Q: An aspartate sits on a loop of the PEGA domain-containing protein, close to several prolines. How does a nanobody meet that site? Here are the sequences.

Target: MRARHHFHIEYLGHSISATVQTGDPGAVEVLVDGKETGNVTTHEDRTVLVRTELPTEPPVPVTVRATPGPGVPRCLLLGPDETEPHVMAPRIF

Starting nanobody: QVQLVESGGGMVQPGGSLRLSCAASGFTFSSHFMSWVRRAPGKGPEWVSSIMGRSSTTFYADSVKGRFTISRDNAKNTLYLQMNSLKPEDTALYYCARHTYDEYSSSIFDYWGQGTQVTVSS

The predicted pose of the binder on its target:
């Protein structure tokens, strides 16, 4: 059965959400401030990168690193040129 | 200790050119998203241009596209702004600014230089 896992972070005053749909194929959908800004198909448990940006001046590029498995899905956020990722909090609902 | 020091400002006639520099120290410059921001007399900050550290991807405000070019020399820890076709409206104090990576910050920048004055007048 496919499952959807939701993740959220507040980053520089913006709401960033990711939905990881498990399965083969699966998907990752990214929203910034409630608007879809990225969508990628996932295969198996391979980590994917979803690149998007904050609607700011300057635009601030961000990357969601989504790992569907093995185990519980996980999402991290990277700001521009960051190597220390920020953990996106899972939303159980 | 993070330091950003701007230079290269001056007085120039409309249509002229200037090149600004920002010397950076106290952090890994090559890994940081950097911006130029300007403040005209009596106005708040206005973003001008940005450049990523690793990819050197560039971003410009609409008011400067086609006239200004941002660049960086990561070996010299220096950020540049080439300003061509200058207008009186470009008169401002120009700051070099570093992007914050503190996700809880209320600002997208954490450090600013002292600024360098650009004056465009007849």

A: Every structure and binding outcome here is computed, not measured. Numbering runs sequentially along each chain, without an antibody scheme. The aspartate is target Asp81, met by the binder's CDR2 loop. Binder Phe33 and Met52 lie against target Pro61, binder Trp47 and Ile108 against target Pro58, and CDR3 reaches target Tyr11 and Leu12. This design is the first baseline, the best so far against which each mutant is judged.

Q: In CDR3, binder Tyr101 rests on target Pro80. What does Tyr101 to Arg do?

A: The mutant is far less likely to bind, by the model. No reliable pose emerges, so it is only an inference that this design needs the ring against the proline.

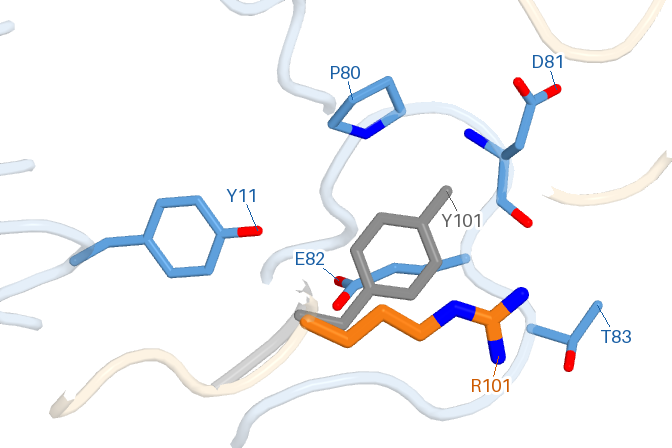
Tyr101 to Arg, overlaid on the baseline pose, with the old side chain gray, the new one orange, and target Tyr11 and Pro80 to Thr83 blue. The close-ups each come from a single predicted structure, whose polar contacts are dashed; some don't hold up in repeat predictions, and the text doesn't count them.

Q: Binder Glu103 touches target Tyr11 and His86, hydrogen-bonding to that histidine and to the Leu12 backbone, while binder Ile108 touches target Pro58. What about Glu103 to Met with Ile108 to Val?

A: The pair is a better predicted binder and becomes the baseline. Met103 keeps the backbone bond and packing, loses the histidine bond and adds target Ile9. Val108 adds target Thr56 and Val60. Binder Phe59 gains target Pro61, while binder Tyr101 leaves target Pro80. Broader nonpolar contact probably helps, though neither swap can take the credit alone.

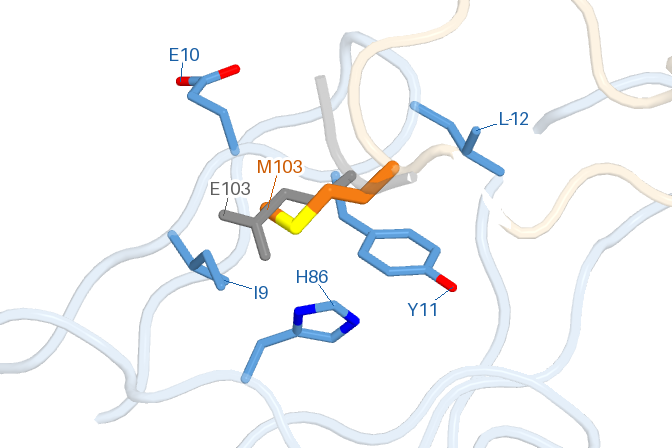
Glu103 to Met, with target Ile9, Glu10, Tyr11, Leu12 and His86.

Q: Binder Met52 spans target Pro61, Pro80 and Asp81. How does Met52 to Asn fare?

A: It comes out far behind in the prediction. Asn52 reaches only the aspartate, and binder Arg54 loses its backbone bond there. A short polar side chain seems a poor cover for two nonpolar proline rings.

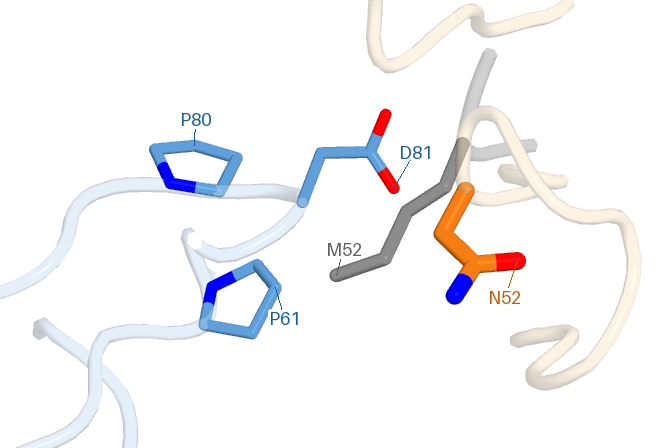
Met52 to Asn, beside target Pro61, Pro80 and Asp81.

Q: Suppose that same Met52 goes to His, along with binder Arg54 to Leu, where the backbone bonds to target Asp81?

A: That makes a much poorer predicted binder, which the model cannot place with confidence. A rigid histidine may fit worse than flexible methionine, but the two effects cannot be separated.

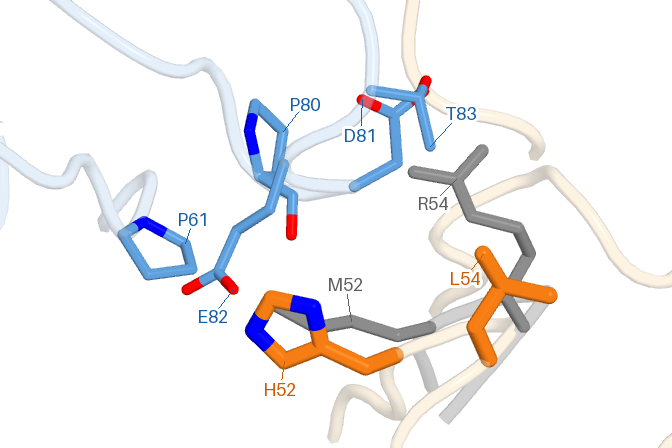
Met52 to His and Arg54 to Leu, with target Pro61 and Pro80 to Thr83.

Q: Binder Gly53 also bonds to target Asp81 through its backbone. What happens with Gly53 to Arg?

A: It is predicted to bind much more weakly. Arg53 forms a salt bridge with the aspartate and a hydrogen bond to target Thr83, but binder Phe33 and Met52 leave target Pro61, and binder Arg54 loses its backbone bond. Making room for a side chain apparently costs more than the charge pairing returns.

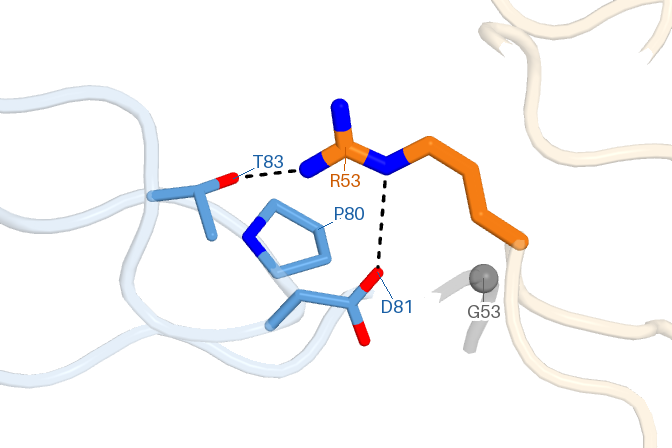
Gly53 to Arg, near target Pro80, Asp81 and Thr83.

Q: And binder Arg54 to Lys, at the neighboring backbone bond to target Asp81?

A: The prediction is essentially level, so the baseline stays. Lys54 keeps the bond, although binder Met52 slips off target Pro61. A backbone contact plausibly depends little on which long basic side chain is attached.

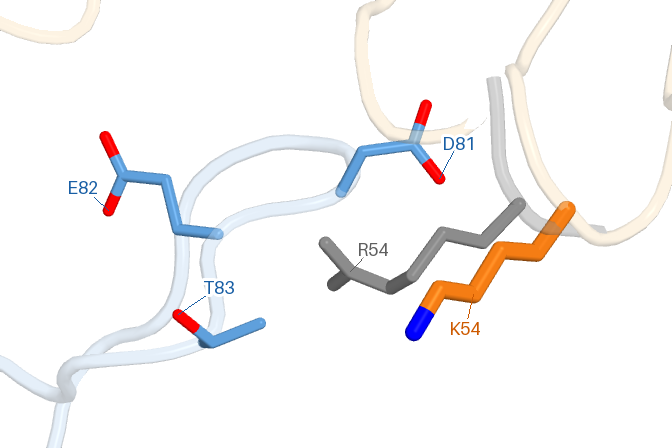
Arg54 to Lys, with target Asp81, Glu82 and Thr83.

Q: Binder Tyr101 now lies against target Asp81 and Glu82 and bonds to the aspartate's backbone, while binder Asp102 grazes target Leu12. What of Tyr101 to Lys plus Asp102 to Val?

A: By the model, this mutant is far less likely to bind. It has no dependable pose, so contacts cannot show which swap is responsible.

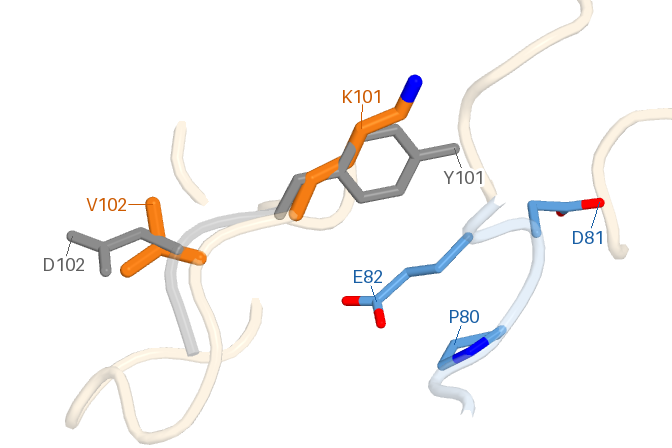
Tyr101 to Lys and Asp102 to Val, overlaid on the baseline pose, with target Pro80, Asp81 and Glu82.

Q: Binder Ser105 only brushes target Leu12. What if Ser105 to Gly accompanies Arg54 to Lys, at the bond to target Asp81?

A: The combination falls far behind in the prediction, with no trustworthy placement. Since Lys54 alone is neutral, suspicion falls on the glycine or the pairing. Glycine may leave CDR3 too flexible.

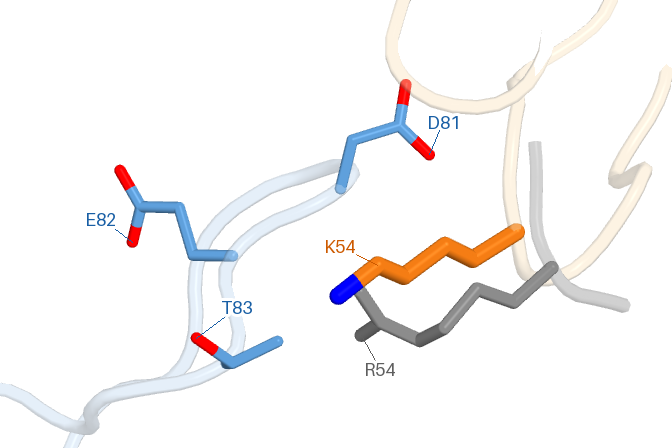
The Arg54 to Lys swap of this pair, with target Asp81, Glu82 and Thr83.

Q: Back at binder Gly53 and its bond to target Asp81, how does Gly53 to Lys compare?

A: It is a poorer predicted binder. Lys53 keeps that bond and leans on the aspartate, but binder Arg54 loses its own. As with arginine, the added side chain seems to disturb the loop's seating.

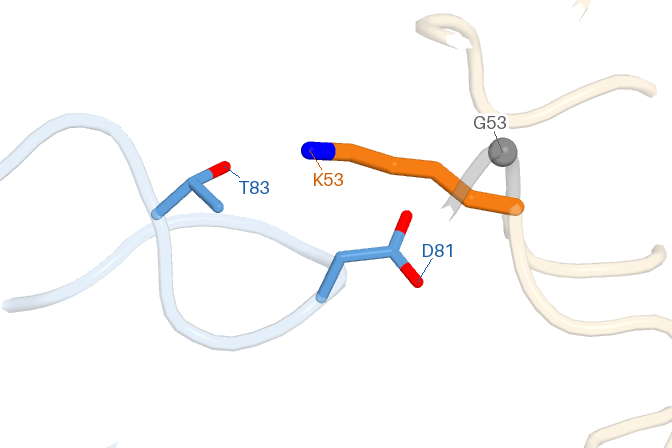
Gly53 to Lys, beside target Asp81 and Thr83.

Q: Binder His99 skims target Pro58 and Val60, and binder Val108 sits against both and target Thr56. What about His99 to Leu with Val108 to Glu?

A: Binding is predicted to be much weaker, and the pose is uncertain. A carboxylate would probably be costly on this largely nonpolar patch, though losing the histidine may also matter.

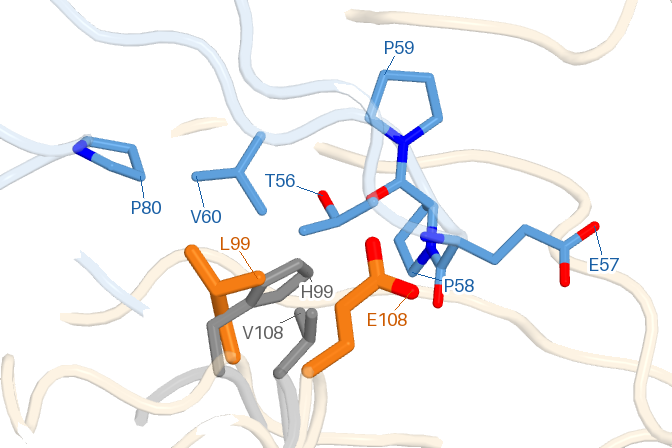
Val108 to Glu and His99 to Leu, overlaid on the baseline pose, with target Thr56 to Val60 and Pro80.

Q: What does binder Tyr101 to Arg do on this baseline, where the tyrosine contacts target Asp81 and Glu82?

A: Here it comes out ahead in the prediction and is carried forward. Arg101 keeps the hydrogen bond to the aspartate's backbone without the ring's packing. Those contacts do not explain the gain, though attraction to the acidic loop may contribute. The same swap is very damaging in the starting design's prediction, so its effect appears to depend on the swaps at binder positions 103 and 108.

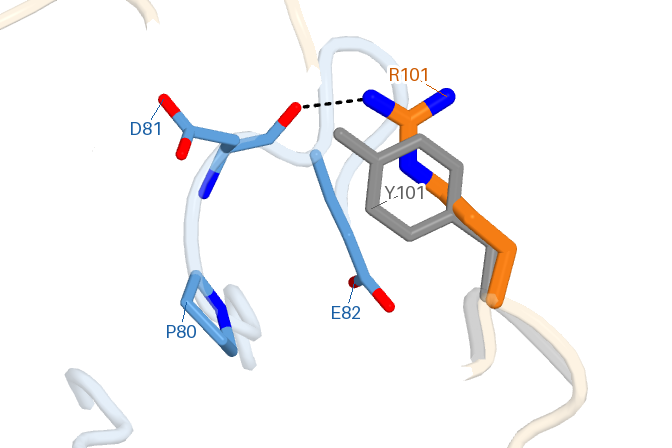
Tyr101 to Arg, with target Pro80, Asp81 and Glu82.

Q: And binder Ser105 to Ala, at that faint contact with target Leu12?

A: Predicted binding is about unchanged, and serine stays. Alanine hardly reaches the leucine either, which suggests the hydroxyl is dispensable.

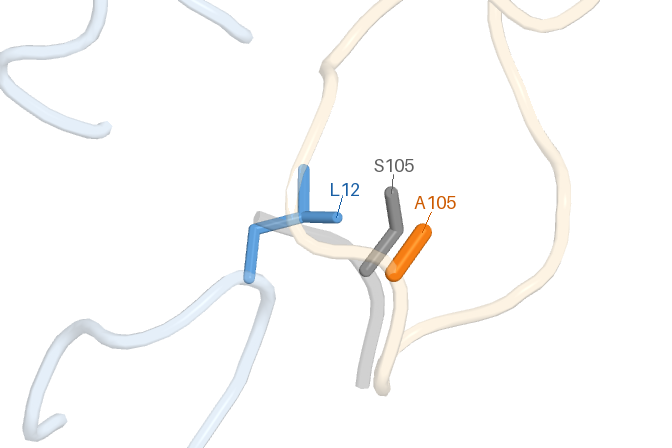
Ser105 to Ala, near target Leu12.

Q: Binder Val108 covers target Thr56, Pro58 and Val60. What follows from Val108 to Leu?

A: The mutant is predicted to bind more tightly and becomes the baseline. Leu108 keeps target Pro58 and Val60 but leaves Thr56, while binder Trp47 gains target Glu57. The longer nonpolar side chain may seat this part of the interface better.

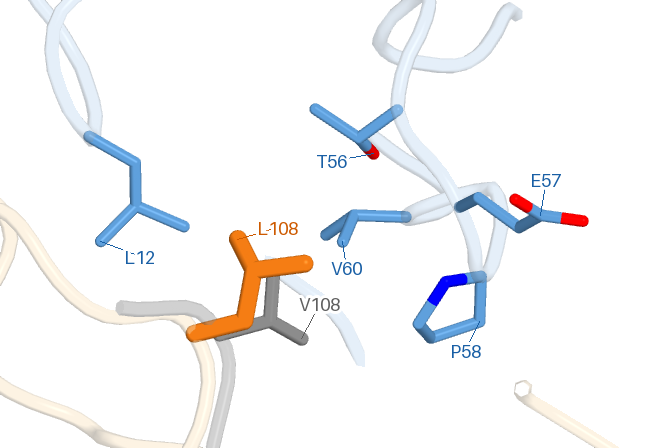
Val108 to Leu, with target Leu12, Thr56, Glu57, Pro58 and Val60.

Q: How about binder Gly53 to Asn, again where the backbone meets target Asp81?

A: It is a far poorer predicted binder, without a convincing pose. Even a modest side chain may crowd the aspartate or disfavor a backbone shape that glycine adopts easily.

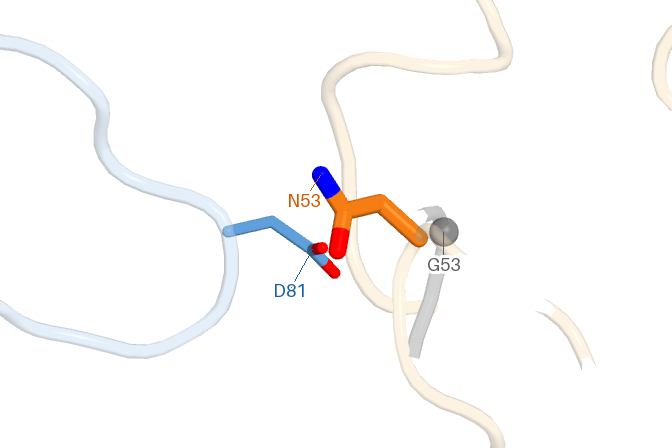
Gly53 to Asn, overlaid on the baseline pose, beside target Asp81.

Q: In CDR1, binder Phe33 lies on target Pro61 and Pro80, and its backbone bonds to target Asp81. What does Phe33 to Asp do?

A: Binding becomes far less likely, by the model, and no clear pose appears. The swap removes an aromatic ring well suited to prolines and probably puts a repelling charge near the target's aspartate.

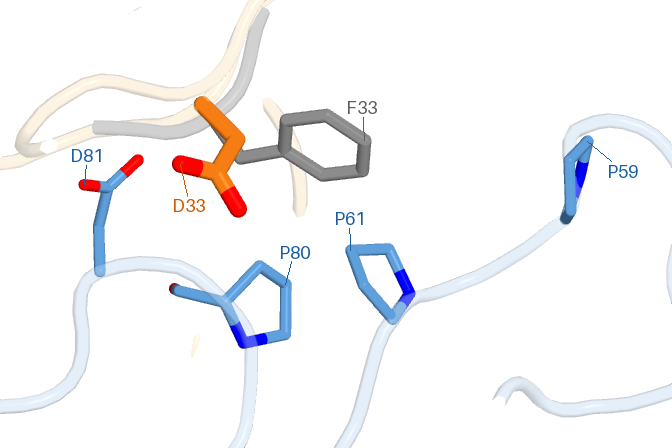
Phe33 to Asp, overlaid on the baseline pose, with target Pro59, Pro61, Pro80 and Asp81.

Q: Binder Met103 contacts target Ile9, Tyr11 and His86 and pairs backbones with target Leu12. What about Met103 to Ala?

A: That comes out behind in the prediction. Ala103 retains the backbone bond and the tyrosine contact but loses the isoleucine and histidine, while binder Arg54 gains packing against target Asp81. Methionine's reach therefore seems useful in itself.

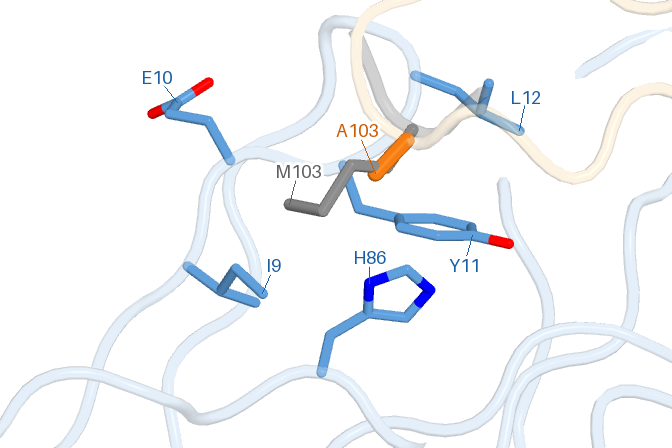
Met103 to Ala, with target Ile9 to Leu12 and His86.

Q: Binder Ser50 scarcely meets target Pro58, and binder Met52 covers target Pro61, Pro80 and Asp81. How do Ser50 to Met and Met52 to Trp fare together?

A: This mutant is predicted to bind far more weakly. The model finds no firm placement. Both swaps add bulk, so crowding is plausible, but neither can be singled out.

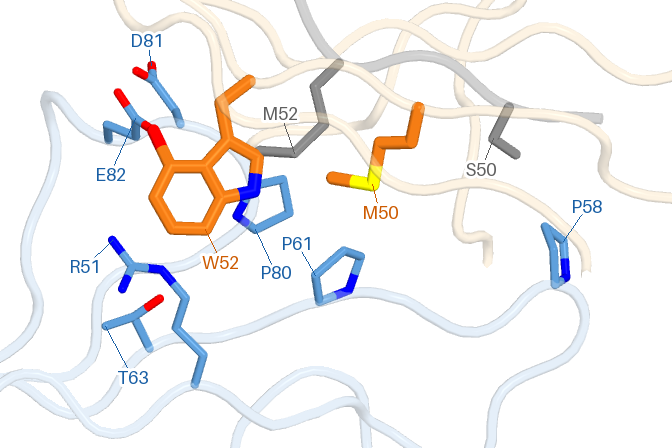
Met52 to Trp and Ser50 to Met, with target residues including Pro58, Pro61, Pro80 and Asp81.

Q: Binder Gly53 bonds to target Asp81, and binder Leu108 rests on target Pro58 and Val60. What of Gly53 to Leu with Leu108 to Ile?

A: The pair lands far behind in the prediction. Ile108 adds target Thr56, and binder Arg101 gains a salt bridge to target Glu84. However, Leu53 only grazes target Asp81, and binder Phe33, Arg54 and Arg101 lose their hydrogen bonds to it. Replacing glycine is the likelier cause, given the other mutants there, though this pair does not isolate it.

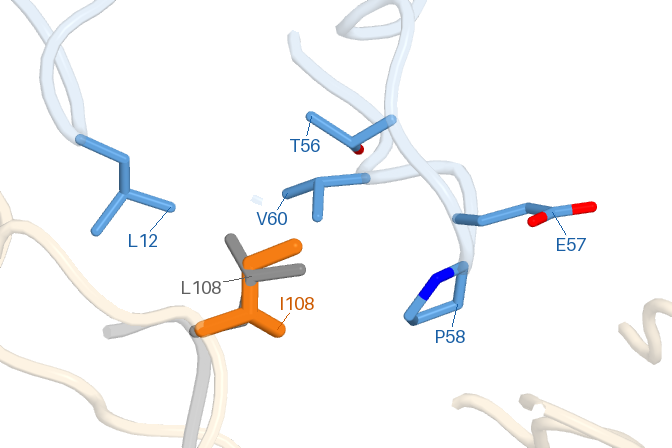
Leu108 to Ile, with target Leu12, Thr56, Glu57, Pro58 and Val60.

Q: What about binder Arg54 to Asn, given the arginine's backbone bond to target Asp81?

A: It is about as likely to bind, by the model, so arginine stays. Asn54 makes only marginal contact with the aspartate, suggesting that this bond can be spared when its neighbors hold.

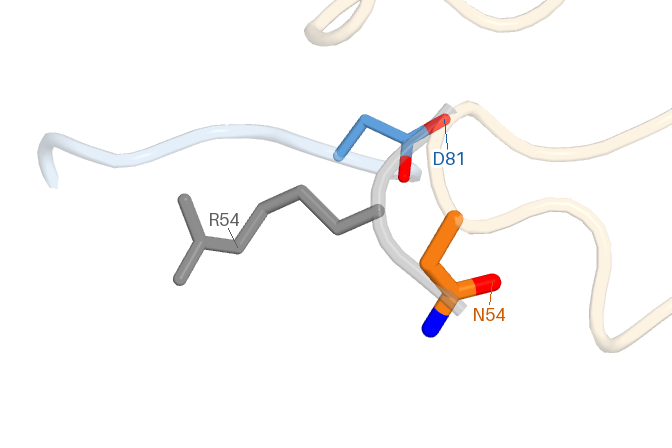
Arg54 to Asn, beside target Asp81.

Q: Which design stands best overall?

A: The one carrying Tyr101 to Arg, Glu103 to Met and Ile108 to Leu, by way of Val. It is a far better predicted binder than the start, with moderate confidence in its modelled interface.

Its sequence: QVQLVESGGGMVQPGGSLRLSCAASGFTFSSHFMSWVRRAPGKGPEWVSSIMGRSSTTFYADSVKGRFTISRDNAKNTLYLQMNSLKPEDTALYYCARHTRDMYSSSLFDYWGQGTQVTVSS

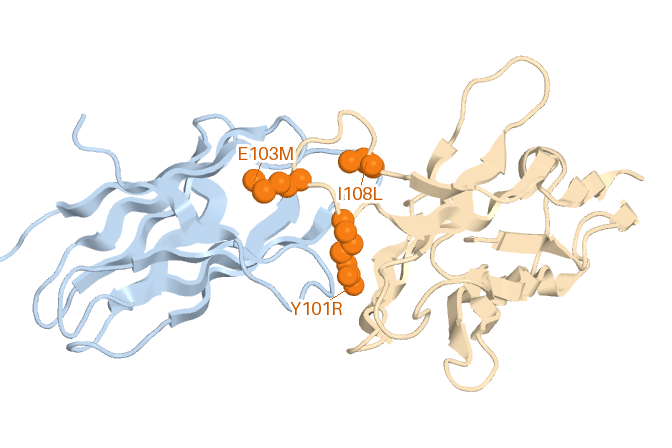
The whole final complex, with the target pale blue, the binder pale orange and side chains that differ from the start as orange spheres.

Q: So what does this target want from a binder?

A: The predictions favor surrounding target Asp81 with hydrogen bonds from the backbones of binder Phe33, Gly53 and Arg54, with binder Arg101 bonding to its backbone. Glycine is preferred at binder position 53, whereas 54 tolerates Lys or Asn. Arginine at 101 is favored only after the swaps at 103 and 108.

Around that center, they favor nonpolar side chains of fitting size. Aromatic Phe33 and flexible Met52 on the binder cover target Pro61 and Pro80. Binder Leu108 covers target Pro58 and Val60, with binder Trp47 and Phe109 also against that proline. Binder Met103 reaches target Ile9, Tyr11 and His86 while pairing backbones with target Leu12.

The predictions argue against any of the tested side chains at binder position 53, short polar replacements at 33 or 52 and, less certainly because those swaps come in pairs, charge at 108, extra bulk at 50 and 52, or glycine at 105. They do not favor a new salt bridge that comes at the cost of the proline packing or the hydrogen bonds around target Asp81.